# Side-chain swaps in a minibinder for an archaeal dCTP deaminase

A loop tyrosine offers a binder both an aromatic face and a hydroxyl group on this target, a dCTP deaminase from unclassified Candidatus Altiarchaeales. Nearby lie a second tyrosine, a cluster of lysines and arginines, and an acidic loop. Every structure and outcome here is computed, and none has been checked by experiment.

Target sequence: MIVSGRELVKFVENLIYEKRQVKGYEIDLTLRDIYEMEGKGSLDFGGSEYMASDRSRIEPVKRSEEGYGWWYLKPKTYLITLNETVKKGFIYFISPHPRLLRAGATHPTLVTMDWNPDYVLPLDVSEMGLNLKENARVSKLFALRIQI

Starting binder, 73 residues: GLKEIKKILKKVLKEADNYIEANGKNNDDDPDPPAVEAAFDLYFQIKRFIKSGSKEDLKSVAYNIGKFLEELQ

Structure prediction before any mutation:
């Protein structure tokens, strides 16, 4: 059973503007940081050969004294983080915001039991590039009730 | 002092919030008017300053107040 936005919001912290982010059955999630991957990763069955790709944070560019900046992204895969914390309680889906898709980028839909600002999402930018502002609403969160 | 500045800015924060609610578009298909976008920028920057207390964030608040007033003219 899909969880209402009104119930869901009780499990979400660090909302930037709740009135705009909370919808009937979903919550918009917002962009925190963008990272460029710098090295090759590796992955194996047991984890002894596991190596995450090195990454570096990209500083957003301020157009003026606004205090919030922009990223001017090239066609490649980036890593991003979100501002919000999602506490355990449901099965969560984090999907690309429709505006992100129309703007020419995507990320995978994730199925998870929680989320926090330290978790990363890969962001695939189309051949046309993409401009993102700090706190852009890049994802949507919805939840299904766990029945044990 | 800093306490009084934060108190004043909380009032400005409320006014920005009221403006957004009255004039914003509450769906994903309609873009917000420029004045509402300026109100959001002001809202977010005030919240950042209240948390940080830094002079840099206060300068950004002052800039965004001016930007918002400009968009209202």
């Amino acid at each position: 059973m899909i969880v209402s936005g009104r119930e869901l919001v009780k499990f979400v912290e660090n909302l930037i503007y709740e009135k705009r982010q909370v919808k009937g059955y979903e919550i918009d999630l917002t962009l925190r940081d963008i990272y460029e991957m710098e090295g090759k990763g590796s992955l194996d069955f047991g984890g002894s050969e596991y190596m995450a790709s090195d990454r570096s944070r990209i500083e957003p560019v301020k157009r003026s004294e606004e205090g919030y900046g922009w990223w001017y992204l090239k066609p490649k895969t980036y890593l991003i983080t979100l501002n919000e914390t999602v506490k355990k309680g449901f099965i969560y889906f984090i999907s690309p915001h429709p505006r992100l898709l129309r703007a020419g980028a995507t990320h995978p839909t994730l199925v998870t039991m929680d989320w926090n600002p330290d978790y990363v999402l890969p962001l695939d930018v189309s051949e046309m590039g993409l401009n993102l502002k700090e706190n852009a609403r890049v994802s949507k969160l919805f939840a299904l009730r766990i029945q044990i | 002092g800093l306490k009084e500045i934060k108190k004043i800015l909380k009032k400005v924060l409320k006014e920005a919030d009221n403006y957004i609610e009255a004039n914003g578009k509450n769906n994903d298909d309609d873009p917000d008017p420029p004045a509402v976008e300026a109100a959001f920028d002001l809202y977010f920057q005030i919240k950042r300053f209240i948390k940080s207390g830094s002079k840099e964030d206060l300068k950004s608040v002052a800039y965004n107040i001016g930007k918002f007033l400009e968009e209202l003219q």

Each design is compared with the template, the best binder so far, beginning with this starting sequence.

## Asp41 to Asn

What happens when binder helix 2 loses this negative charge?

Prediction: The swap is predicted to be neutral. Asp41 forms a salt bridge with target Lys133. Asn keeps a hydrogen bond to that lysine and adds packing and a backbone hydrogen bond with target Tyr68, which may offset the lost charge pairing.

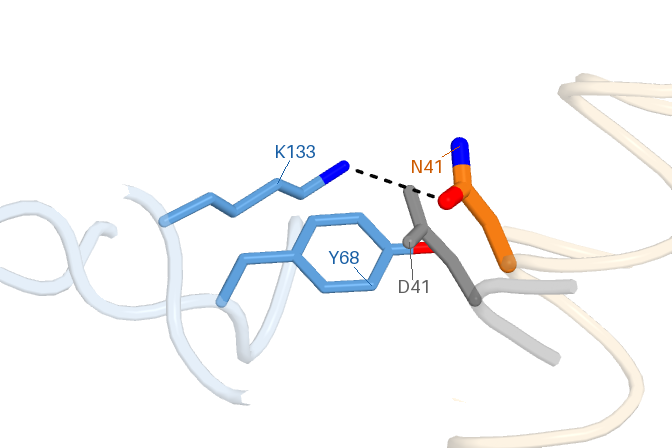
Binder Asp41 (old, gray) to Asn (new, orange), with target Tyr68 and Lys133 in blue. Throughout, dashed lines are the polar contacts of just the one model drawn; the discussion ignores those that don't recur across predictions.

## Asn26 to Asp

How does an extra acid in the binder's loop fare?

Prediction: The calculation has no preference. Asn26 only grazes the target, whereas Asp forms salt bridges with target Arg20 and Lys23. Exposed charge pairs compete with water, which may explain why they bring no gain.

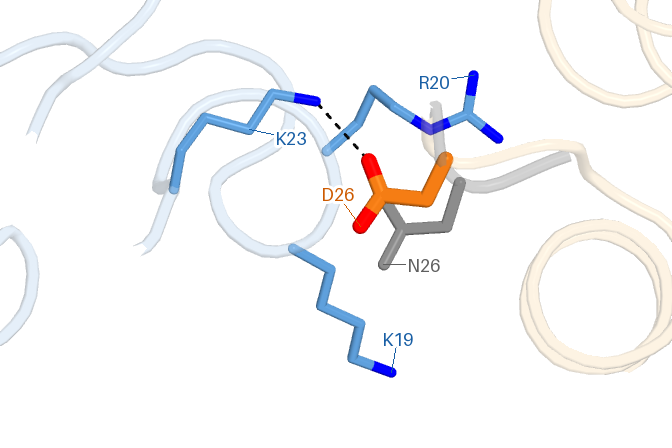
Binder Asn26 to Asp, with target Lys19, Arg20 and Lys23.

## Lys25 to Ala

What follows from shortening this binder loop residue?

Prediction: The effect is predicted to be neutral. The backbone hydrogen bond from Lys25 to target Arg20 disappears, as do hydrogen bonds from binder Asn27 to target Arg99 and binder Asn64 to target Glu66. These links appear dispensable here.

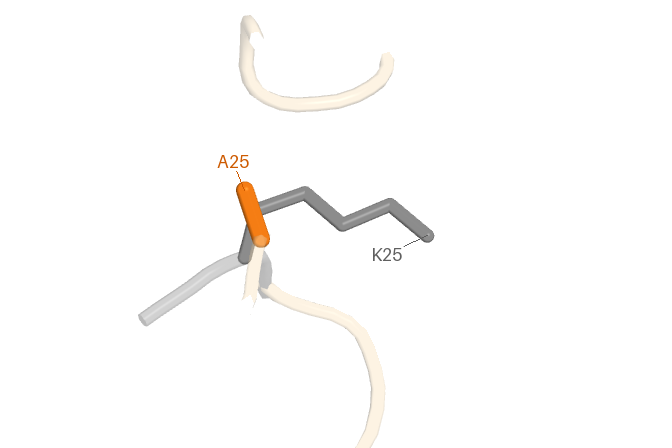
Binder Lys25 to Ala, with no target residue near enough to draw.

## Tyr63 to His

How does a smaller ring do in binder helix 3?

Prediction: It is neither favored nor disfavored. Tyr63 rests against target Glu65 and Glu66, while His reaches only Glu65. Covering more of this polar loop seems to matter little.

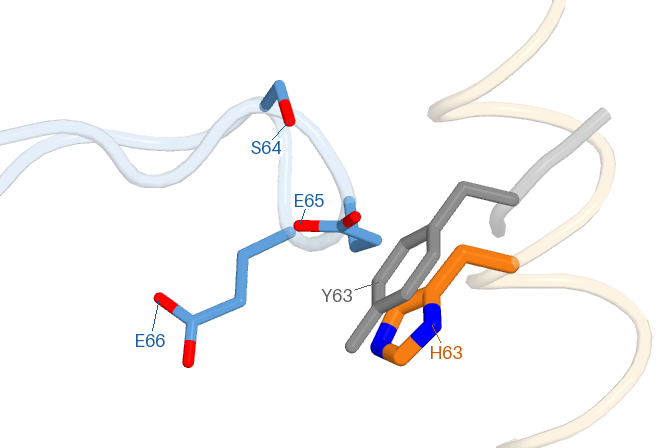
Binder Tyr63 to His, with target Ser64, Glu65 and Glu66.

## Lys25 to Glu

What does reversing this charge in the binder's loop do?

Prediction: This swap is predicted to be neutral too. Glu keeps the hydrogen bond to target Arg20, which uses the backbone and needs no particular side chain. With Lys, Ala and Glu faring alike, the position looks permissive. The starting binder remains the template.

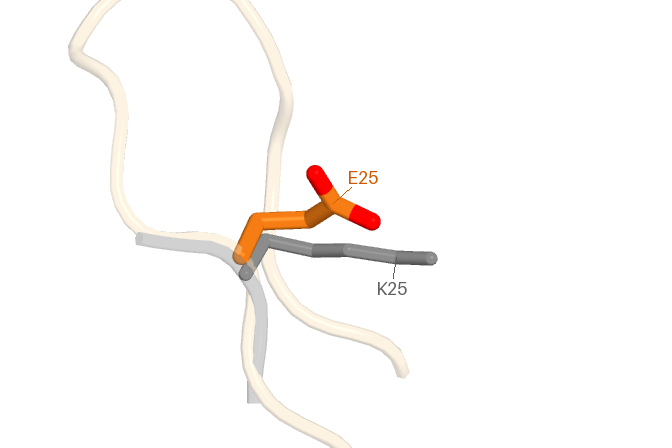
Binder Lys25 to Glu, with no target residue within drawing range.

## Phe40 to Ile

What if a branched side chain replaces this ring in binder helix 2?

Prediction: The swap is predicted to be beneficial, and this design becomes the template. Phe40 packs against target Tyr17 and Arg20, which Ile only brushes. However, binder Ile20 now meets target Arg20, and binder Asp17 packs against target Lys19. Removing bulk may let helix 1 settle closer.

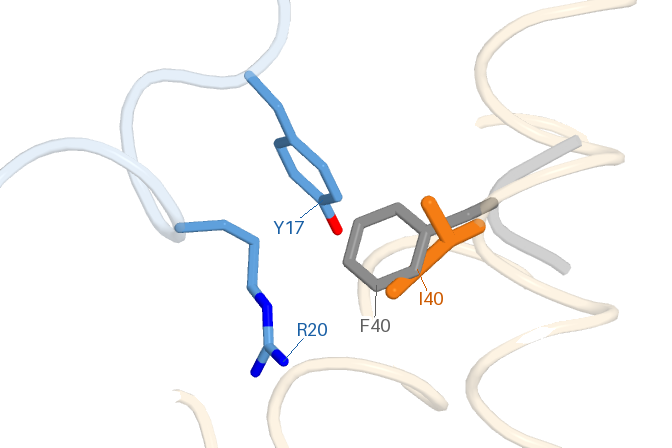
Binder Phe40 to Ile, with target Tyr17 and Arg20.

## Gly24 to Asn and Arg48 to His

How do an amide in the binder's loop and a histidine in helix 2 fare together?

Prediction: The pair is disfavored by the calculation. Asn24 adds packing and a hydrogen bond with target Arg20, which Gly hardly reaches. Arg48 lies against target Tyr68, hydrogen-bonds to the backbone of target Gly67 and pairs with target Glu134, while the shorter His holds no lasting contact. That loss is a plausible cause, but neither swap is tested alone.

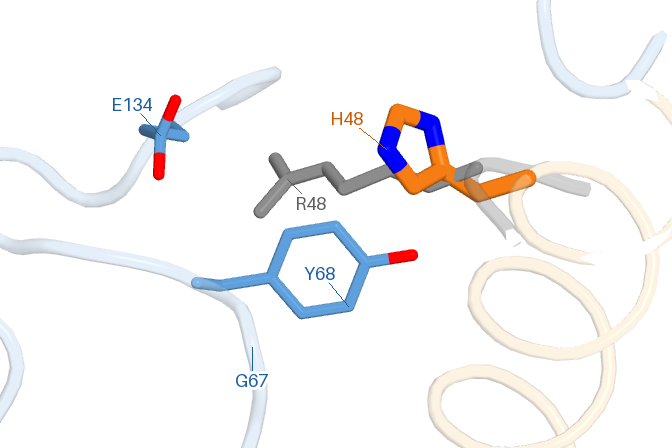
Binder Arg48 to His, with target Gly67, Tyr68 and Glu134.

## Gln45 to Ile

What does a nonpolar side chain do at this spot in binder helix 2?

Prediction: The result is neutral, so the template stays. Ile keeps Gln45's backbone hydrogen bond to target Tyr68 but not its packing. Binder Phe44 also loses a hydrogen bond to that tyrosine, and binder Arg48 stops packing on it. The contacts leave the lack of a penalty unexplained.

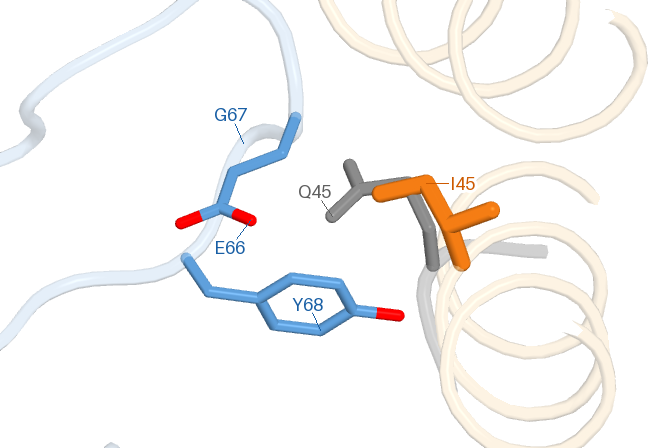
Binder Gln45 to Ile, with target Glu66, Gly67 and Tyr68.

## Phe44 to Met

How does a flexible chain compare with this ring in binder helix 2?

Prediction: Met is favored by the calculation and joins Ile40 in the new template. Phe44 touches target Ile16, Tyr17 and Tyr68, whereas Met packs only against Ile16. Meanwhile binder Ile40 gains packing on target Tyr17, and binder Tyr63 hydrogen-bonds to target Ser64, although binder Arg48 loses its salt bridge to target Glu134. A pliable nonpolar chain may let its neighbors fit better.

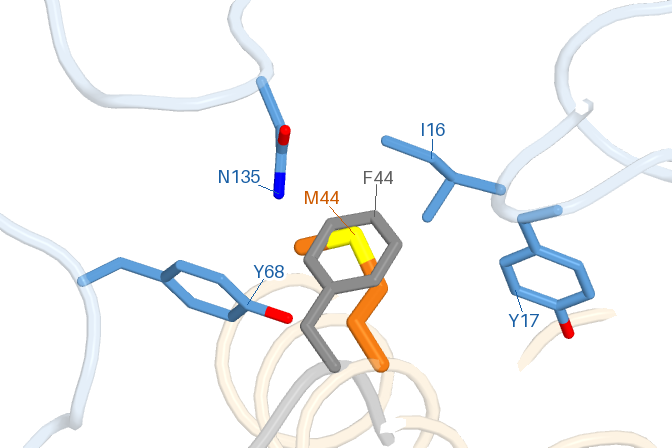
Binder Phe44 to Met, with target Ile16, Tyr17, Tyr68 and Asn135.

## Gln45 to Ala

What happens when this helix 2 side chain shrinks to a methyl group?

Prediction: The swap is predicted to be deleterious. In this template Gln45 only skims target Glu66, Gly67 and Tyr68. Ala has no persistent contact, and binder Arg48 stops packing on Tyr68. A larger side chain may help support this edge, although Arg48 lost the same contact with Ile45 at no cost.

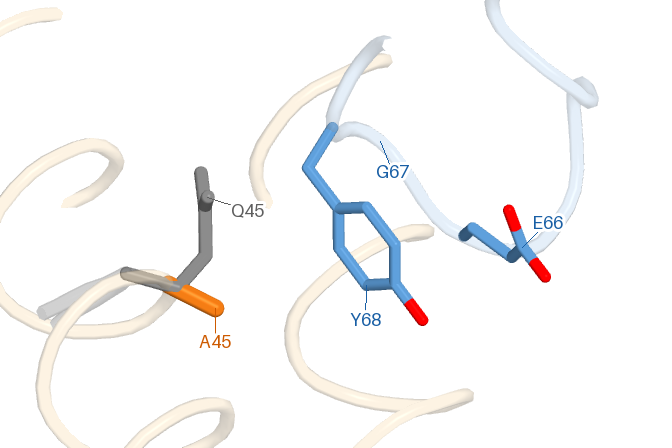
Binder Gln45 to Ala, with target Glu66, Gly67 and Tyr68.

## Ile40 to Phe

How does the original ring do in binder helix 2 now that Met44 is present?

Prediction: The calculation disfavors it. Phe keeps Ile40's packing on target Tyr17 and also reaches target Ile16. Yet binder Lys47 loses its hydrogen bond to the Ile16 backbone, binder Asn26 its packing on target Arg20, and binder Arg48 its packing on target Tyr68. Both comparisons at position 40 suggest that the ring's bulk disturbs the surrounding fit.

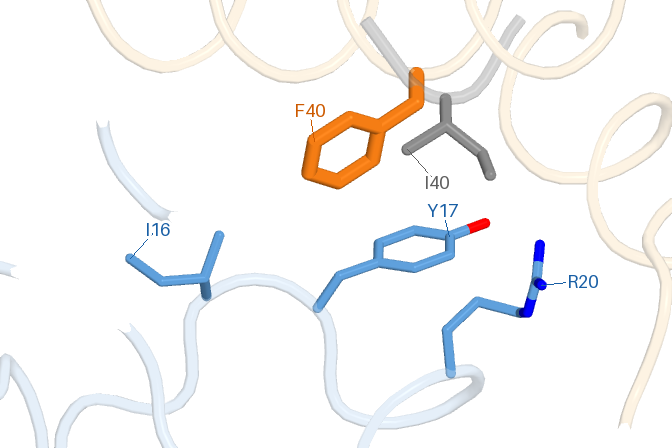
Binder Ile40 to Phe, with target Ile16, Tyr17 and Arg20.

## Ile20 to Asn

What does a polar residue of similar size do in binder helix 1?

Prediction: It is predicted to be strongly deleterious. Ile20 nestles against target Tyr17 and Arg20. With Asn, the binder cannot be placed reliably, so its contacts are unknown. An amide probably substitutes poorly for hydrocarbon against the tyrosine ring and arginine stem, and it may also weaken the helix.

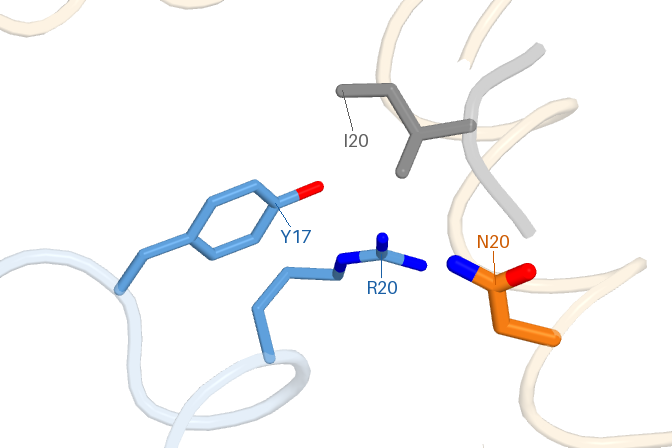
Binder Ile20 to Asn, laid onto the template's pose, with target Tyr17 and Arg20.

## Asn26 to Asp and Asp32 to Ile

What if the binder's loop gains an acid at one position and loses one at another?

Prediction: Together the swaps are predicted to be deleterious. Asp26 trades Asn's hydrogen bonds for salt bridges with target Arg20, Lys23 and Arg137, but sits near target Asp28. Ile32 gives up the salt bridge to target Arg20, and the binder's own Asp28 loses its pairing with target Lys23. Asp26 alone was neutral on an earlier template, which casts suspicion on Ile32 without isolating it.

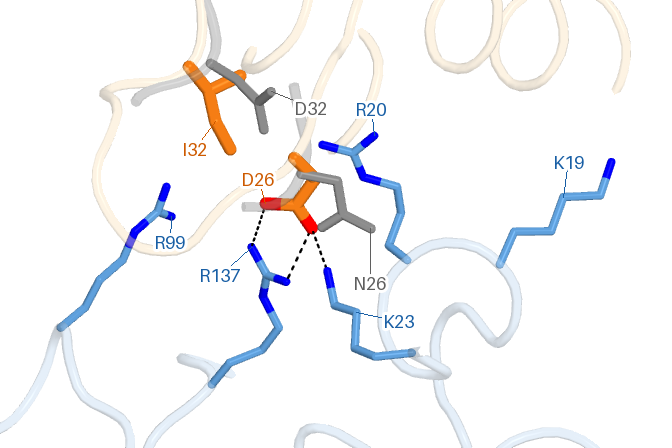
Binder Asn26 to Asp and Asp32 to Ile, with target Arg20, Lys23, Arg99 and Arg137.

## Met44 to Ala

How does a small nonpolar residue fare here in binder helix 2?

Prediction: Ala is strongly disfavored. It scarcely reaches target Ile16, where Met44 packs, and binder Ile20 and Asn26 both lose their packing on target Arg20. The short side chain probably leaves a gap that unsettles the wider interface.

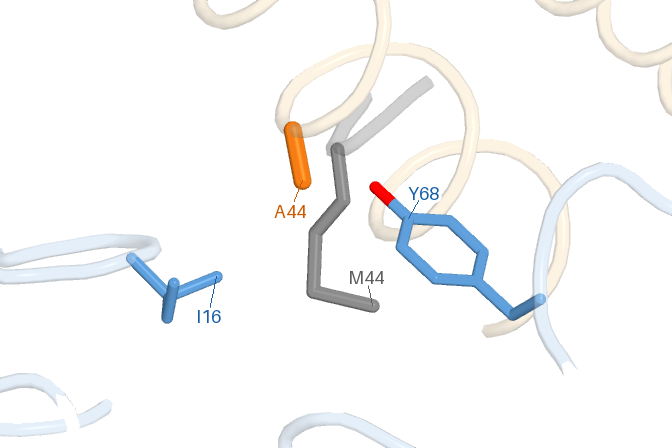
Binder Met44 to Ala, with target Ile16 and Tyr68.

## Ser60 to Ala

What follows from removing this hydroxyl in binder helix 3?

Prediction: The swap is predicted to be neutral and is not carried forward. Ser60 hydrogen-bonds to the backbone of target Glu65, which Ala's methyl group cannot do. Water may readily replace this bond.

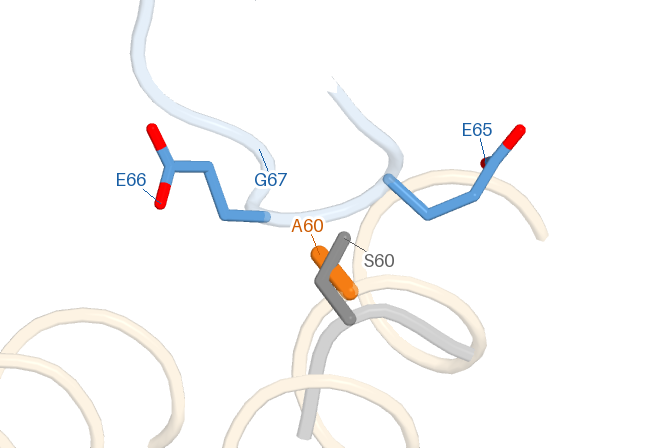
Binder Ser60 to Ala, with target Glu65, Gly67 and Glu66.

## Met44 to Ser and Lys47 to Arg

How do a small polar residue and an arginine do together in binder helix 2?

Prediction: The combination is predicted to be strongly deleterious. Ser44 leaves target Ile16 and instead packs and hydrogen-bonds with target Tyr68. Arg47 keeps Lys's hydrogen bond to the Ile16 backbone and adds one to that of target Leu15. As with Ala44, binder Ile20 and Asn26 lose their packing on target Arg20. This points to the loss of Met, though Arg47's share is unknown.

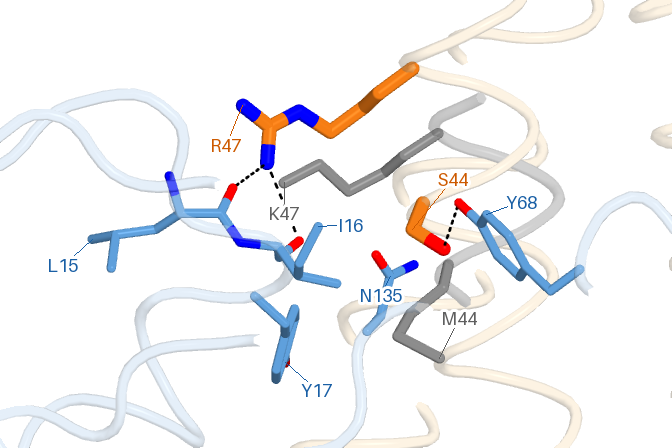
Binder Met44 to Ser and Lys47 to Arg, with target Leu15, Ile16, Tyr17 and Tyr68.

## Asp28 to Gln

What does an uncharged amide do at this position in the binder's loop?

Prediction: Gln is disfavored by the calculation. Binder Asp28 forms salt bridges with target Lys23 and Lys140, while lying near target Glu26 and Asp28. Gln keeps the backbone hydrogen bonds to target Arg99 and Arg102 but loses both salt bridges and the packing on target His97. Attraction to the lysines apparently outweighs repulsion from the acids.

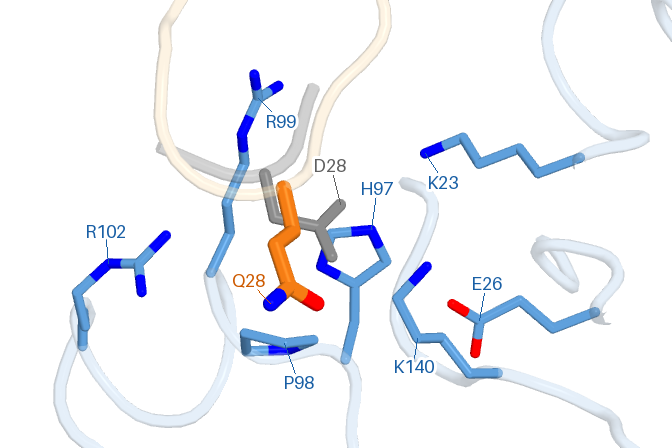
Binder Asp28 to Gln, with target Lys23, Glu26, His97, Arg99, Arg102 and Lys140.

## Asp41 to Asn and Gln45 to Ile

How do these two swaps, a turn apart in binder helix 2, fare together?

Prediction: The pair is predicted to be beneficial, and both are kept. Asp41 pairs with target Lys133 but lies near target Glu66. Asn gives up that salt bridge and replaces the like-charge encounter with a hydrogen bond to Glu66. Ile45 packs against target Tyr68, which Gln only skims. Each swap was neutral alone on an earlier template, so the gain may depend on their combination or on the changes made since.

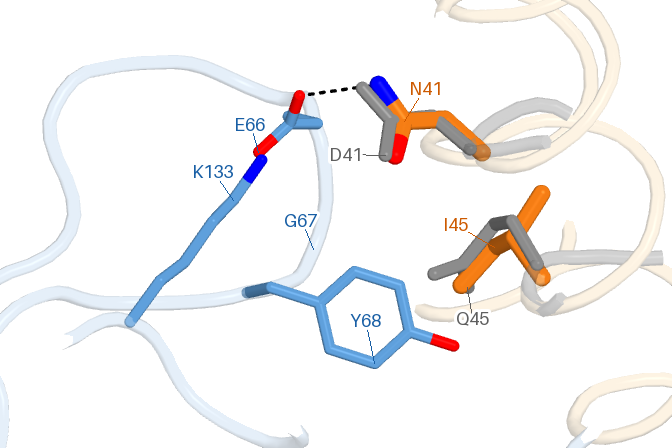
Binder Asp41 to Asn and Gln45 to Ile, with target Glu66, Gly67, Tyr68 and Lys133.

## What this target wants from a binder

The best design carries Ile40, Asn41, Met44 and Ile45, all in helix 2. It is strongly favored over the starting binder, and its predicted interface is confident.

Final binder: GLKEIKKILKKVLKEADNYIEANGKNNDDDPDPPAVEAAINLYMIIKRFIKSGSKEDLKSVAYNIGKFLEELQ

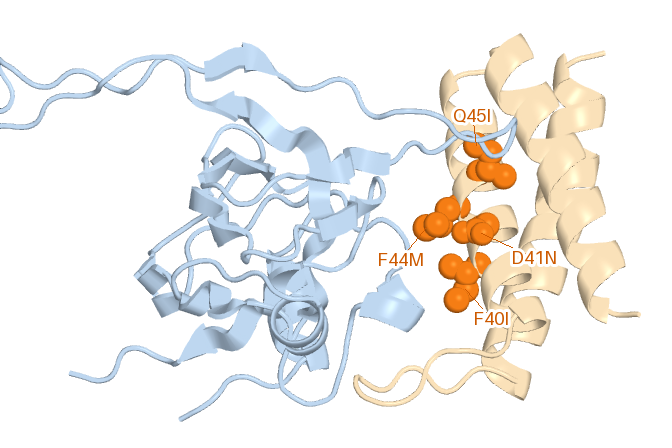
The final complex, with the target pale blue, the binder pale orange and the changed side chains as orange spheres.

The predictions favor well-fitted nonpolar side chains around target Ile16, Tyr17 and Tyr68. Binder Ile20 lies against target Tyr17 and Arg20, position 40 prefers compact Ile, and position 44 prefers long, flexible Met. Beside target Glu66 and Tyr68, binder Asn41 and Ile45 are favored as a pair.

For the target's basic patch, the predictions favor an acid at binder position 28. Binder Asp32 and Arg48 also seem worth keeping, though the evidence comes only from paired swaps. Binder positions 25, 60 and 63 tolerate the swaps tried.

The changes to avoid, by these calculations, are Asn at binder position 20, Phe at 40 or 44, and very short side chains at 44 or 45. Extra salt bridges and hydrogen bonds do not reliably help, so judge each swap by how its neighbors fit as well.